User: The target is a sensor histidine kinase/response regulator from Pseudomonas syringae group genomosp. 2, possibly just one domain: MVPKKALGESLLKGVRVCLVEDDQNVLMATAALLERWGCEVQTARSAEGLTTHCDIIVADYDLGTVANGLDCIESIRAVRGWDVPALIVTGREVEVVLESMQGAEVSVLSKPLRPSELRLNLLSIRERRMSTP

The starting design is an 89-residue minibinder: MKEERYIVRDEDGNPNFVVLEGDELYEEKSKKGNTKAMNLLLKAVRKSGYEEEFIEKIKSGEFTIKELFKFLVDKALDEDDDDFFKIIL

Predicted starting complex, target first:
């Protein structure tokens, strides 16, 4: 039986994640989780100080500022010149967030976020990238 | 029994959030701590089977808050503690 923690660690190794979350403790816990899976994590608490050199964006929708998680994603994508894969995490009704996205290509995950759910979404994104020519 | 105080520091070396007096964990609000998430974290630690280990790491003084979160996440994953993650994430 393969231990749960070992199944995905090598599969996400080296994946660069831009993680955006205004709550410092949630930020640290989420970063620790991603790093446990082998990701290289760059953190920001708002749109200010964002890094743009990442493979995946994980952003909380509500950041306590005028600029929200979608704004952060759009800023990173604008700098990179392509639609860097992104996940929005939200405590709001998913339908409210989806409506605000106006068709932007972003996956939405509900709080409370389960590690298995986050991991599966990251693996799905990586799998799509691995099948690109 | 001596009452000892231990203060966890953030990545910048500032006192952050957790004070241990005797065997009680609580949030110190005199600095810049995030009180809501800290109270949820302390609740998760108290309900866990690894509170004593967490307290010993605080008492050692060798760990930053970031390193303590790594310890907690590793423990919760190893023990498949979904309740911890429901509280934190």
């Amino acid at each position: 039986m393969v231990p749960k923690k070992a199944l995905g660690e090598s599969l996400l190794k080296g994946v660069r994640v831009c993680l955006v979350e205004d709550d410092q403790n949630v930020l640290m816990a989420t970063a620790a989780l991603l790093e446990r899976w082998g990701c290289e994590v760059q953190t920001a608490r708002s749109a200010e100080g964002l890094t743009t050199h990442c493979d995946i964006i994980v952003a909380d929708y509500d950041l306590g500022t005028v600029a929200n998680g979608l704004d952060c994603i759009e800023s990173i994508r604008a700098v990179r010149g392509w639609d860097v894969p992104a996940l929005i995490v939200t405590g709001r009704e998913v339908e409210v967030v989806l409506e605000s996205m106006q068709g932007a290509e972003v996956s939405v995950l509900s709080k409370p976020l389960r590690p298995s759910e986050l991991r599966l979404n990251l693996l799905s994104i990586r799998e799509r990238r691995m099948s690109t020519p | 029994m001596k009452e000892e105080r231990y203060i966890v520091r953030d990545e910048d070396g500032n006192p952050n959030f957790v004070v241990l007096e005797g065997d009680e964990l609580y949030e110190e609000k005199s600095k810049k701590g995030n009180t809501k998430a800290m109270n949820l974290l302390l609740k998760a630690v108290r309900k866990s089977g690894y509170e004593e280990e967490f307290i010993e790491k605080i008492k050692s003084g060798e760990f930053t808050i970031k390193e303590l979160f790594k310890f907690l996440v590793d423990k919760a994953l190893d023990e498949d503690d979904d309740d911890f993650f429901k509280i934190i994430l």

How does it sit?

Reply: Every structure and binding outcome here is computed, not measured. The binder's third helix lays Ile65, Phe69, Val73 and Leu77 along the target helix bearing Met28, Ala29, Ala32 and Leu33. Binder Asp74 and Asp78 form salt bridges with target Arg36, while the binder's tail covers target Pro112, Leu113 and Pro115.

User: Binder Glu11 hydrogen-bonds to target Gln24, Lys66 grazes Met28, and Leu77 rests on Leu33, Arg36 and Pro115. Would E11V, K66H and L77N hurt binding?

Reply: Yes, they're predicted to hurt, leaving no reliable pose. Losing leucine's hydrophobic contact may contribute, but no mutation is isolated.

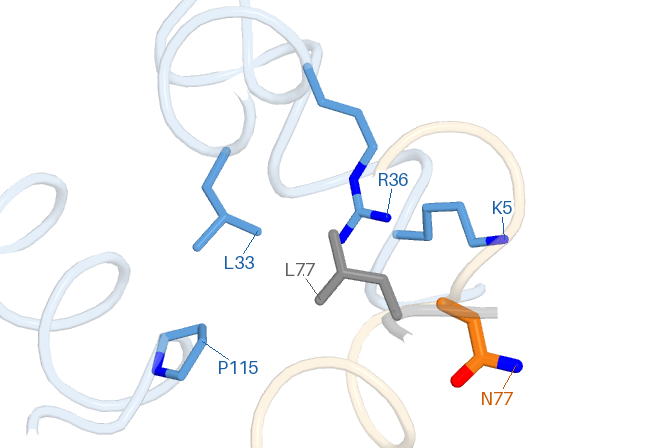
L77N near target Lys5, Leu33, Arg36 and Pro115, with the old side chain gray, the new orange and target residues blue. These views use one predicted model apiece and draw its polar contacts as dashes; some don't hold up in repeat predictions, and the text doesn't count them.

User: Phe85 sits on target Pro115, and Lys86 on Pro112. True or false: with F85Y and K86E, binding falls below the baseline, our best so far.

Reply: True, as modelled, and the placement becomes uncertain. Either the added hydroxyl or the reversed charge could be responsible.

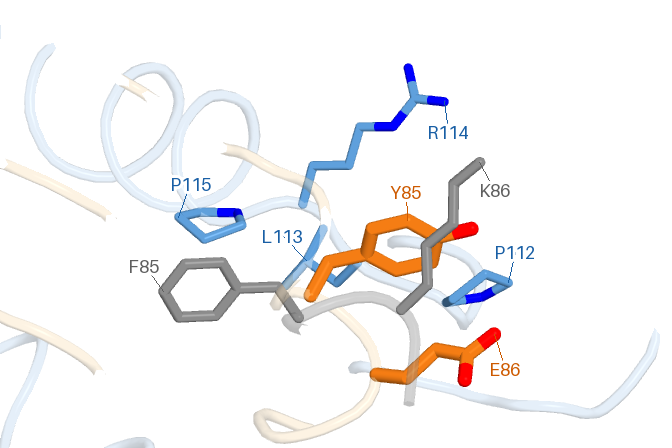
F85Y and K86E beside target Pro112, Leu113, Arg114 and Pro115.

User: Should F85G alone, at that Pro115 contact, go into affinity maturation?

Reply: No, it's predicted to undermine binding, and no convincing pose emerges. Glycine probably leaves the proline uncovered and loosens the binder's helix.

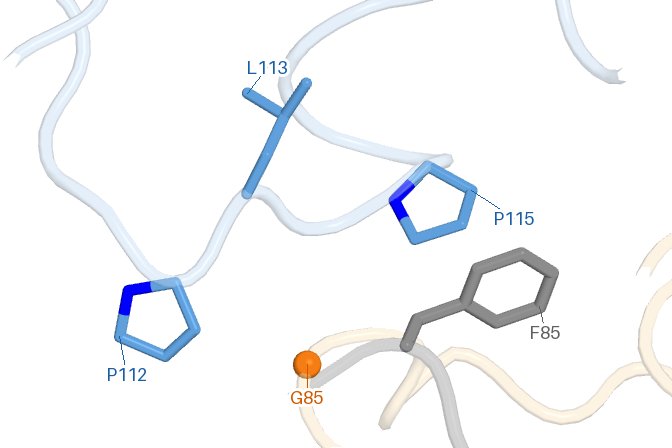
F85G near target Pro112, Leu113 and Pro115.

User: Asp83, in the fourth helix, has no steady target contact. Is D83E favourable?

Reply: Yes, the prediction is favourable, so it joins the baseline. Glu83 makes no steady contact either, though glutamate generally suits helices better.

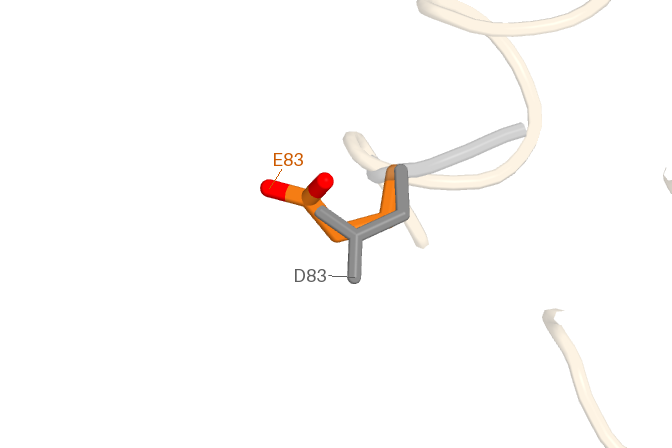
D83E, with no target residue close enough to draw.

User: Lys36 and Ala37 brush target Asn25, the lysine also Asp23. Asp74 pairs with Arg36, and Ile88 covers Ala29. Do K36A, A37Q, D74M and I88G help or hurt?

Reply: They hurt predicted binding badly, with no trustworthy pose. Removing a salt bridge and a hydrophobic contact together is a plausible cause.

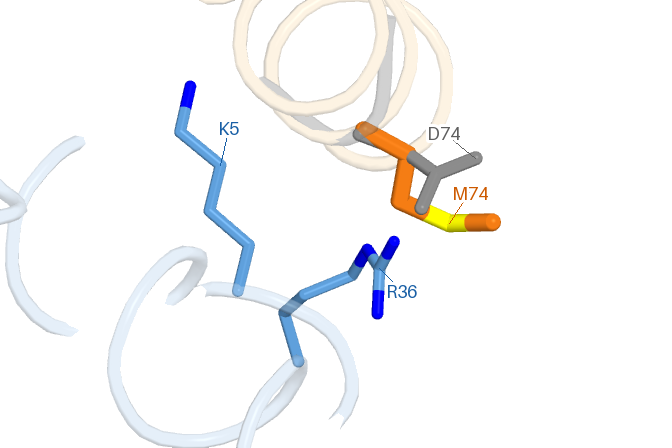
D74M near target Lys5 and Arg36.

User: Leu40 skims target Asn25, Asp78 now pairs with Lys5, and Leu89 lies on Ala29, Thr30 and Leu113. How does L40I, D78E, L89K rank against the baseline?

Reply: Far below in the predictions, without a settled pose. I suspect lysine's charge in that largely nonpolar patch.

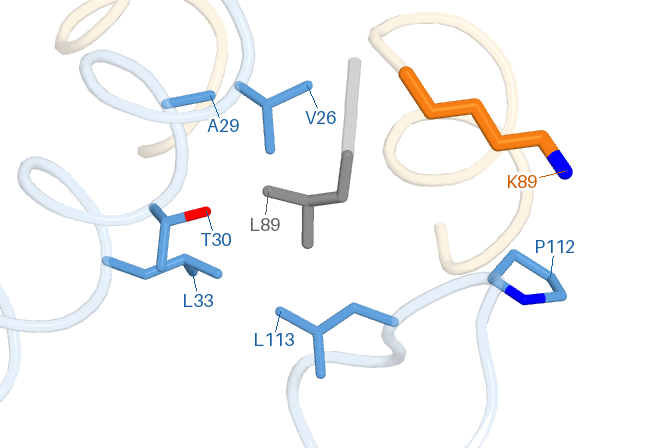
L89K among target Val26, Ala29, Thr30, Leu33, Pro112 and Leu113.

User: Val73 touches target Ala32 and Leu33, and Leu77 touches Leu33 and Arg36. Would V73F, D74S, L77I and L89I, which also change the Arg36 bridge and Leu113 contact, hurt?

Reply: Yes, they're expected to hurt greatly, and the docking is unreliable. Phenylalanine may crowd the target helix, and serine cannot keep the salt bridge.

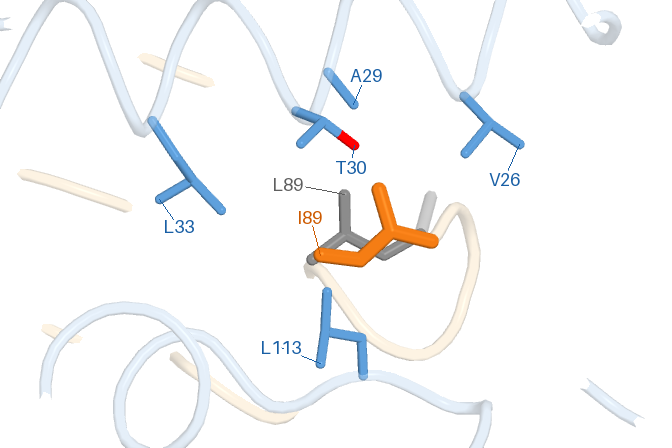
L89I among target Val26, Ala29, Thr30, Leu33 and Leu113.

User: Lys70 starts out on target Ala32 and paired with Glu35, and Asp80 grazes Lys4. True or false: K70F and D80E, with V73N and D74E at the helix contacts just discussed, weaken binding.

Reply: True, by a wide computed margin, with no dependable pose. Polar asparagine against nonpolar Ala32 and Leu33 is one candidate cause.

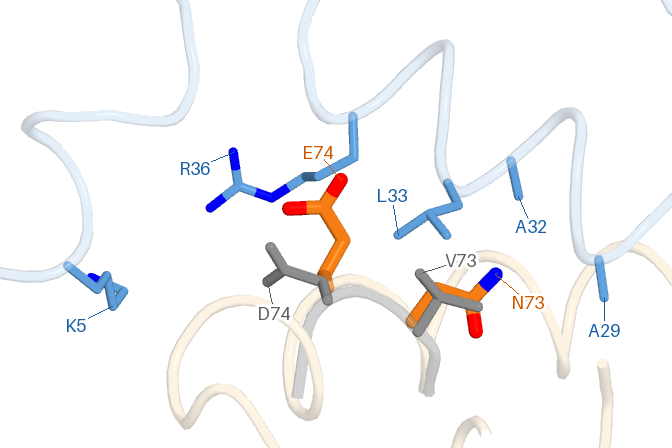
V73N and D74E near target Lys5, Ala29, Ala32, Leu33 and Arg36.

User: Leu41 has no steady target contact, while Phe69 covers target Met28 and Ala29. Should L41I and F69Y go into maturation?

Reply: Yes, they boost predicted binding, and both enter the baseline. Tyr69 keeps those contacts and adds Asn25, though binder Lys66 and Ile88 loosen against Met28 and Ala29. Ile41 stays off the target. A polar-tipped ring may suit this edge, but the credit can't be divided.

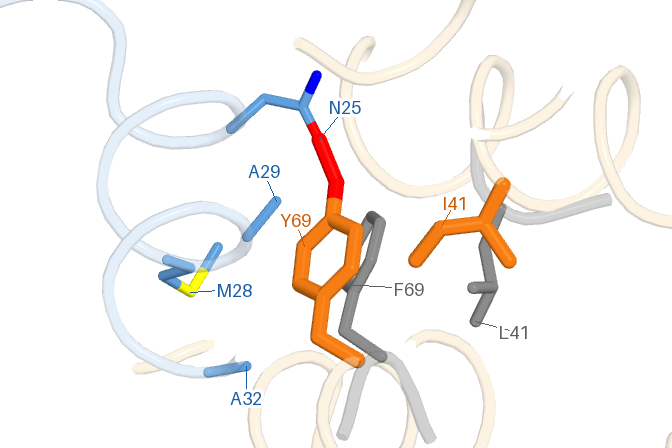
F69Y and L41I with target Asn25, Met28, Ala29 and Ala32.

User: Lys66 only skims target Met28, and Val73 meets Ala32 and Leu33. Are K66E and V73P favourable?

Reply: No, strongly unfavourable as modelled, with no credible pose. Proline likely disrupts the binder's main contact helix.

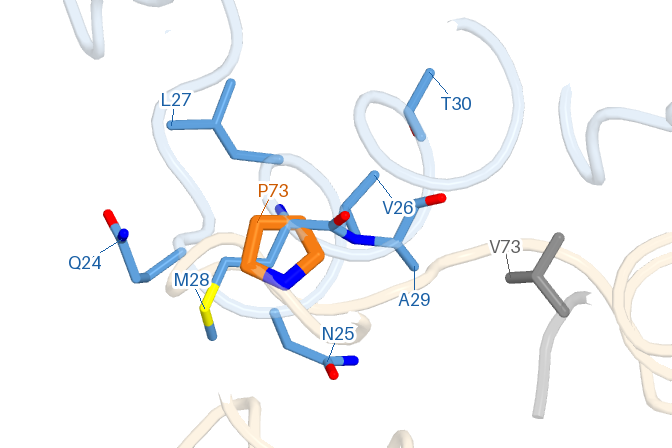
V73P, with the variant laid onto the earlier design's pose, and target Gln24 through Thr30.

User: Glu11 now rests on target Met28, Lys66 brushes it, and Leu89 covers Ala29, Thr30 and Leu113. Do E11N, K66T and L89M help or hurt?

Reply: They hurt, computationally. Asn11 only grazes Gln24 and Met28, Thr66 still brushes Met28, and Met89 keeps Leu113 but trades Ala29 and Thr30 for Leu33. Leucine may fit that patch better, though contacts are also gained and lost elsewhere.

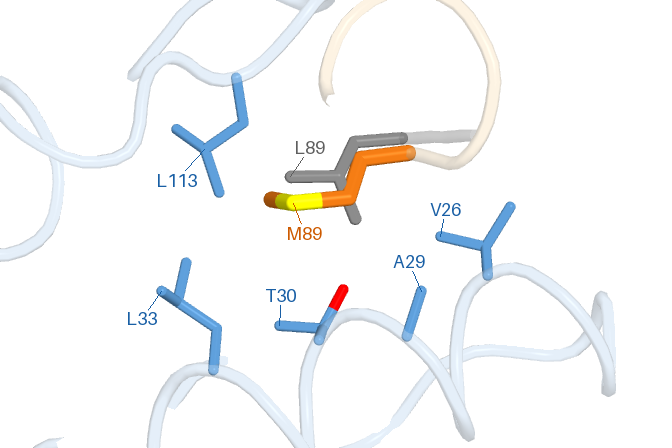
L89M among target Val26, Ala29, Thr30, Leu33 and Leu113.

User: Leu40 and Ile88 lightly touch target Asn25, the latter also Val26 and Ala29, and Val73 still meets Ala32 and Leu33. Where does L40I, V73S, I88L rank?

Reply: Far below the baseline in predicted binding, with uncertain placement. Serine probably gives up valine's hydrophobic fit.

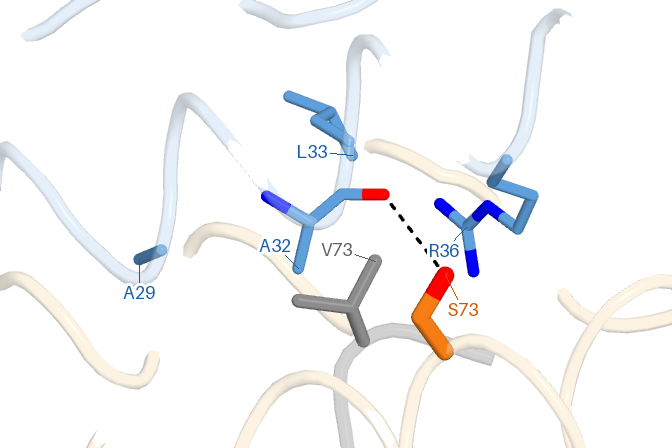
V73S near target Ala29, Ala32, Leu33 and Arg36.

User: Tyr69 spans target Asn25, Met28 and Ala29, with Glu11 on Met28 and Leu40 near Asn25. Would E11R, L40Q and Y69K hurt?

Reply: Yes, severely, in a prediction that finds no firm pose. Lysine may be a poor replacement for the ring covering Met28.

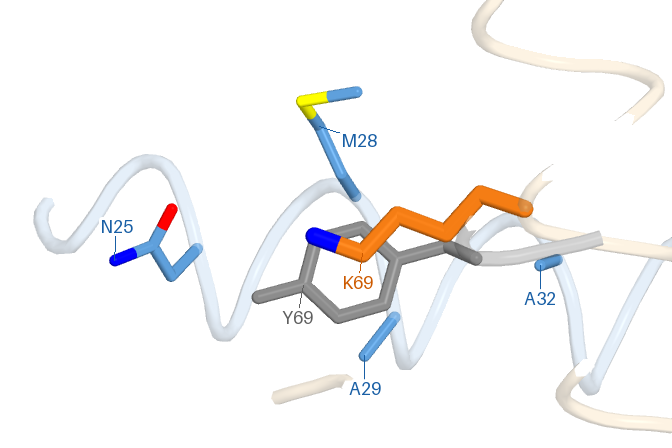
Y69K near target Asn25, Met28, Ala29 and Ala32.

User: Lys66 grazes target Met28, and Phe85 covers Pro115. True or false: K66A with F85Y binds less well than the baseline.

Reply: True, far less well as computed, with no reliable pose. Both Tyr85 variants fare poorly, hinting that a hydroxyl is unwelcome there, though neither isolates it.

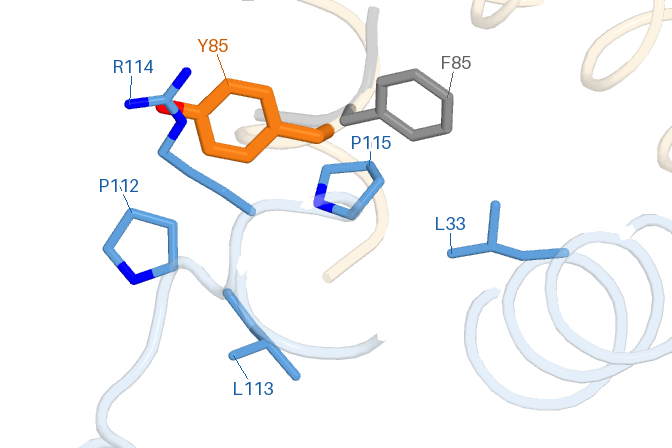
F85Y near target Leu33, Pro112, Leu113, Arg114 and Pro115.

User: Leu77 currently lies against target Leu33 and Pro115. Should L77E go into maturation?

Reply: No, alone it sharply undermines predicted binding. Glu77 finds no steady contact, so it apparently surrenders hydrophobic packing without gaining a charged partner.

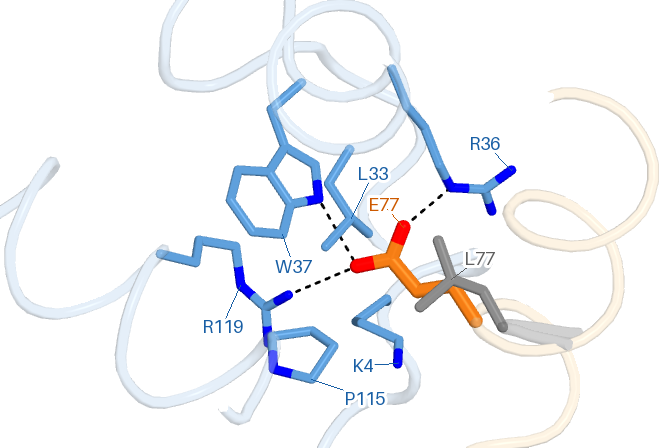
L77E with target Lys4, Leu33, Arg36, Trp37, Pro115 and Arg119.

User: Glu62 has no steady target contact, while Leu77 and Phe85 share target Pro115. Is combining E62N, L77E and F85M favourable?

Reply: Yes, favourable in the predictions, and all three join the baseline. Met85 keeps Pro115, Asn62 stays off the target, and Glu77 lightly touches Lys4, Lys5, Arg36 and Arg119. Binder Asn34, Val73 and Asp82 gain Asn25, Arg36 and Arg114 respectively, while Ile65 leaves Met28. Flexible methionine may let the binder shift, bringing glutamate toward positive charges, but Asn62 could matter too.

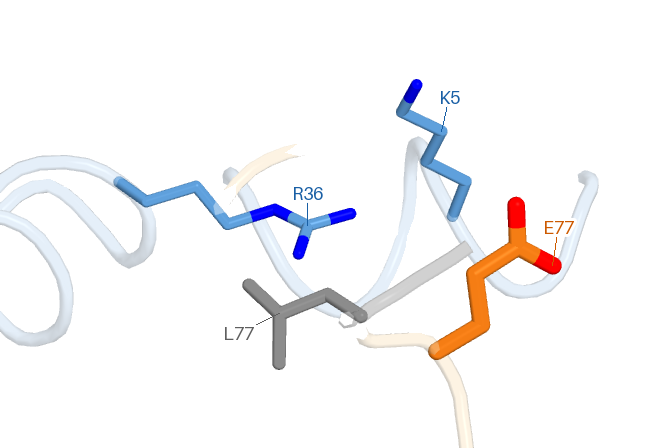
L77E near target Lys5 and Arg36, with the old binder laid onto the new pose.

User: Binder Glu24, Glu53, Glu67 and Leu68 all lack steady target contacts. Do E24D, E53D, E67D and L68A help or hurt?

Reply: They help predicted binding and are kept. None of the new residues steadily touches the target, so their contacts don't explain the gain.

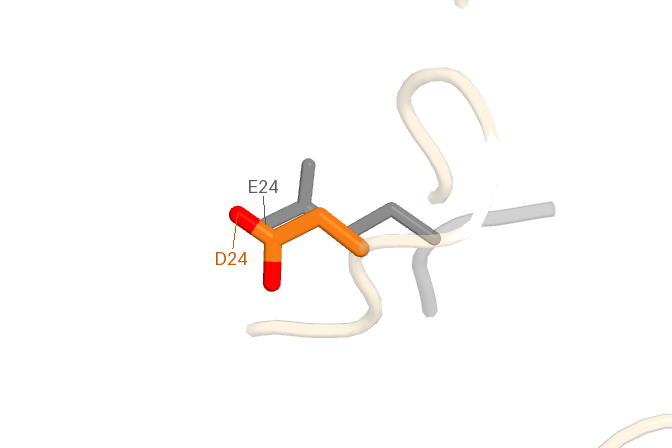
E24D, with no target residue close enough to draw.

User: Which design is best overall?

Reply: That last one, predicted to bind far better than the start, with a confidently modelled interface: MKEERYIVRDEDGNPNFVVLEGDDLYEEKSKKGNTKAMNLILKAVRKSGYEEDFIEKIKSGNFTIKDAYKFLVDKAEDEDDDEFMKIIL

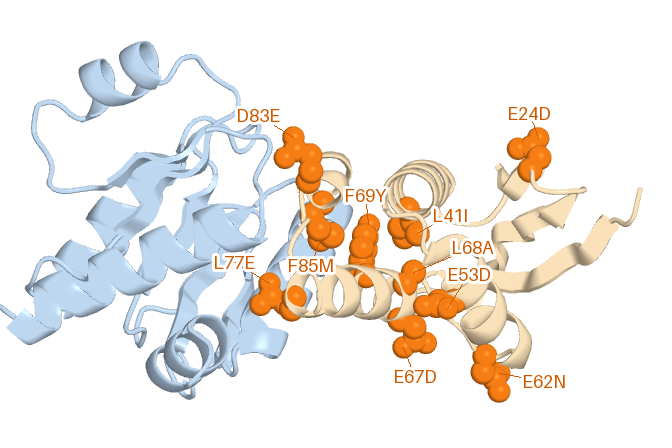
The final complex, with the target pale blue, the binder pale orange and side chains differing from the start as orange spheres.

User: What does this target want from a binder?

Reply: The predictions favor a nonpolar centre: an aromatic ring at binder position 69 over target Met28 and Ala29, compact valine at 73 on Ala32 and Leu33, a hydrophobic side chain at 85 on Pro115, and leucine at 89 on Thr30 and Leu113.

Around it, they favor acids facing the target's arginines. In the final model, binder Asp74 and Asp78 pair with Arg36, and Asp82 and Glu83 with Arg114. Glu77 pairs with Arg119 and hydrogen-bonds to Trp37, despite target Glu9 nearby.

They disfavor glycine at 85, and glutamate at 77 without its accompanying mutations. Bulky, polar or proline replacements at 73, lysine at 69 or 89, tyrosine at 85 and replacing Asp74 also look risky, though those appear only in combinations.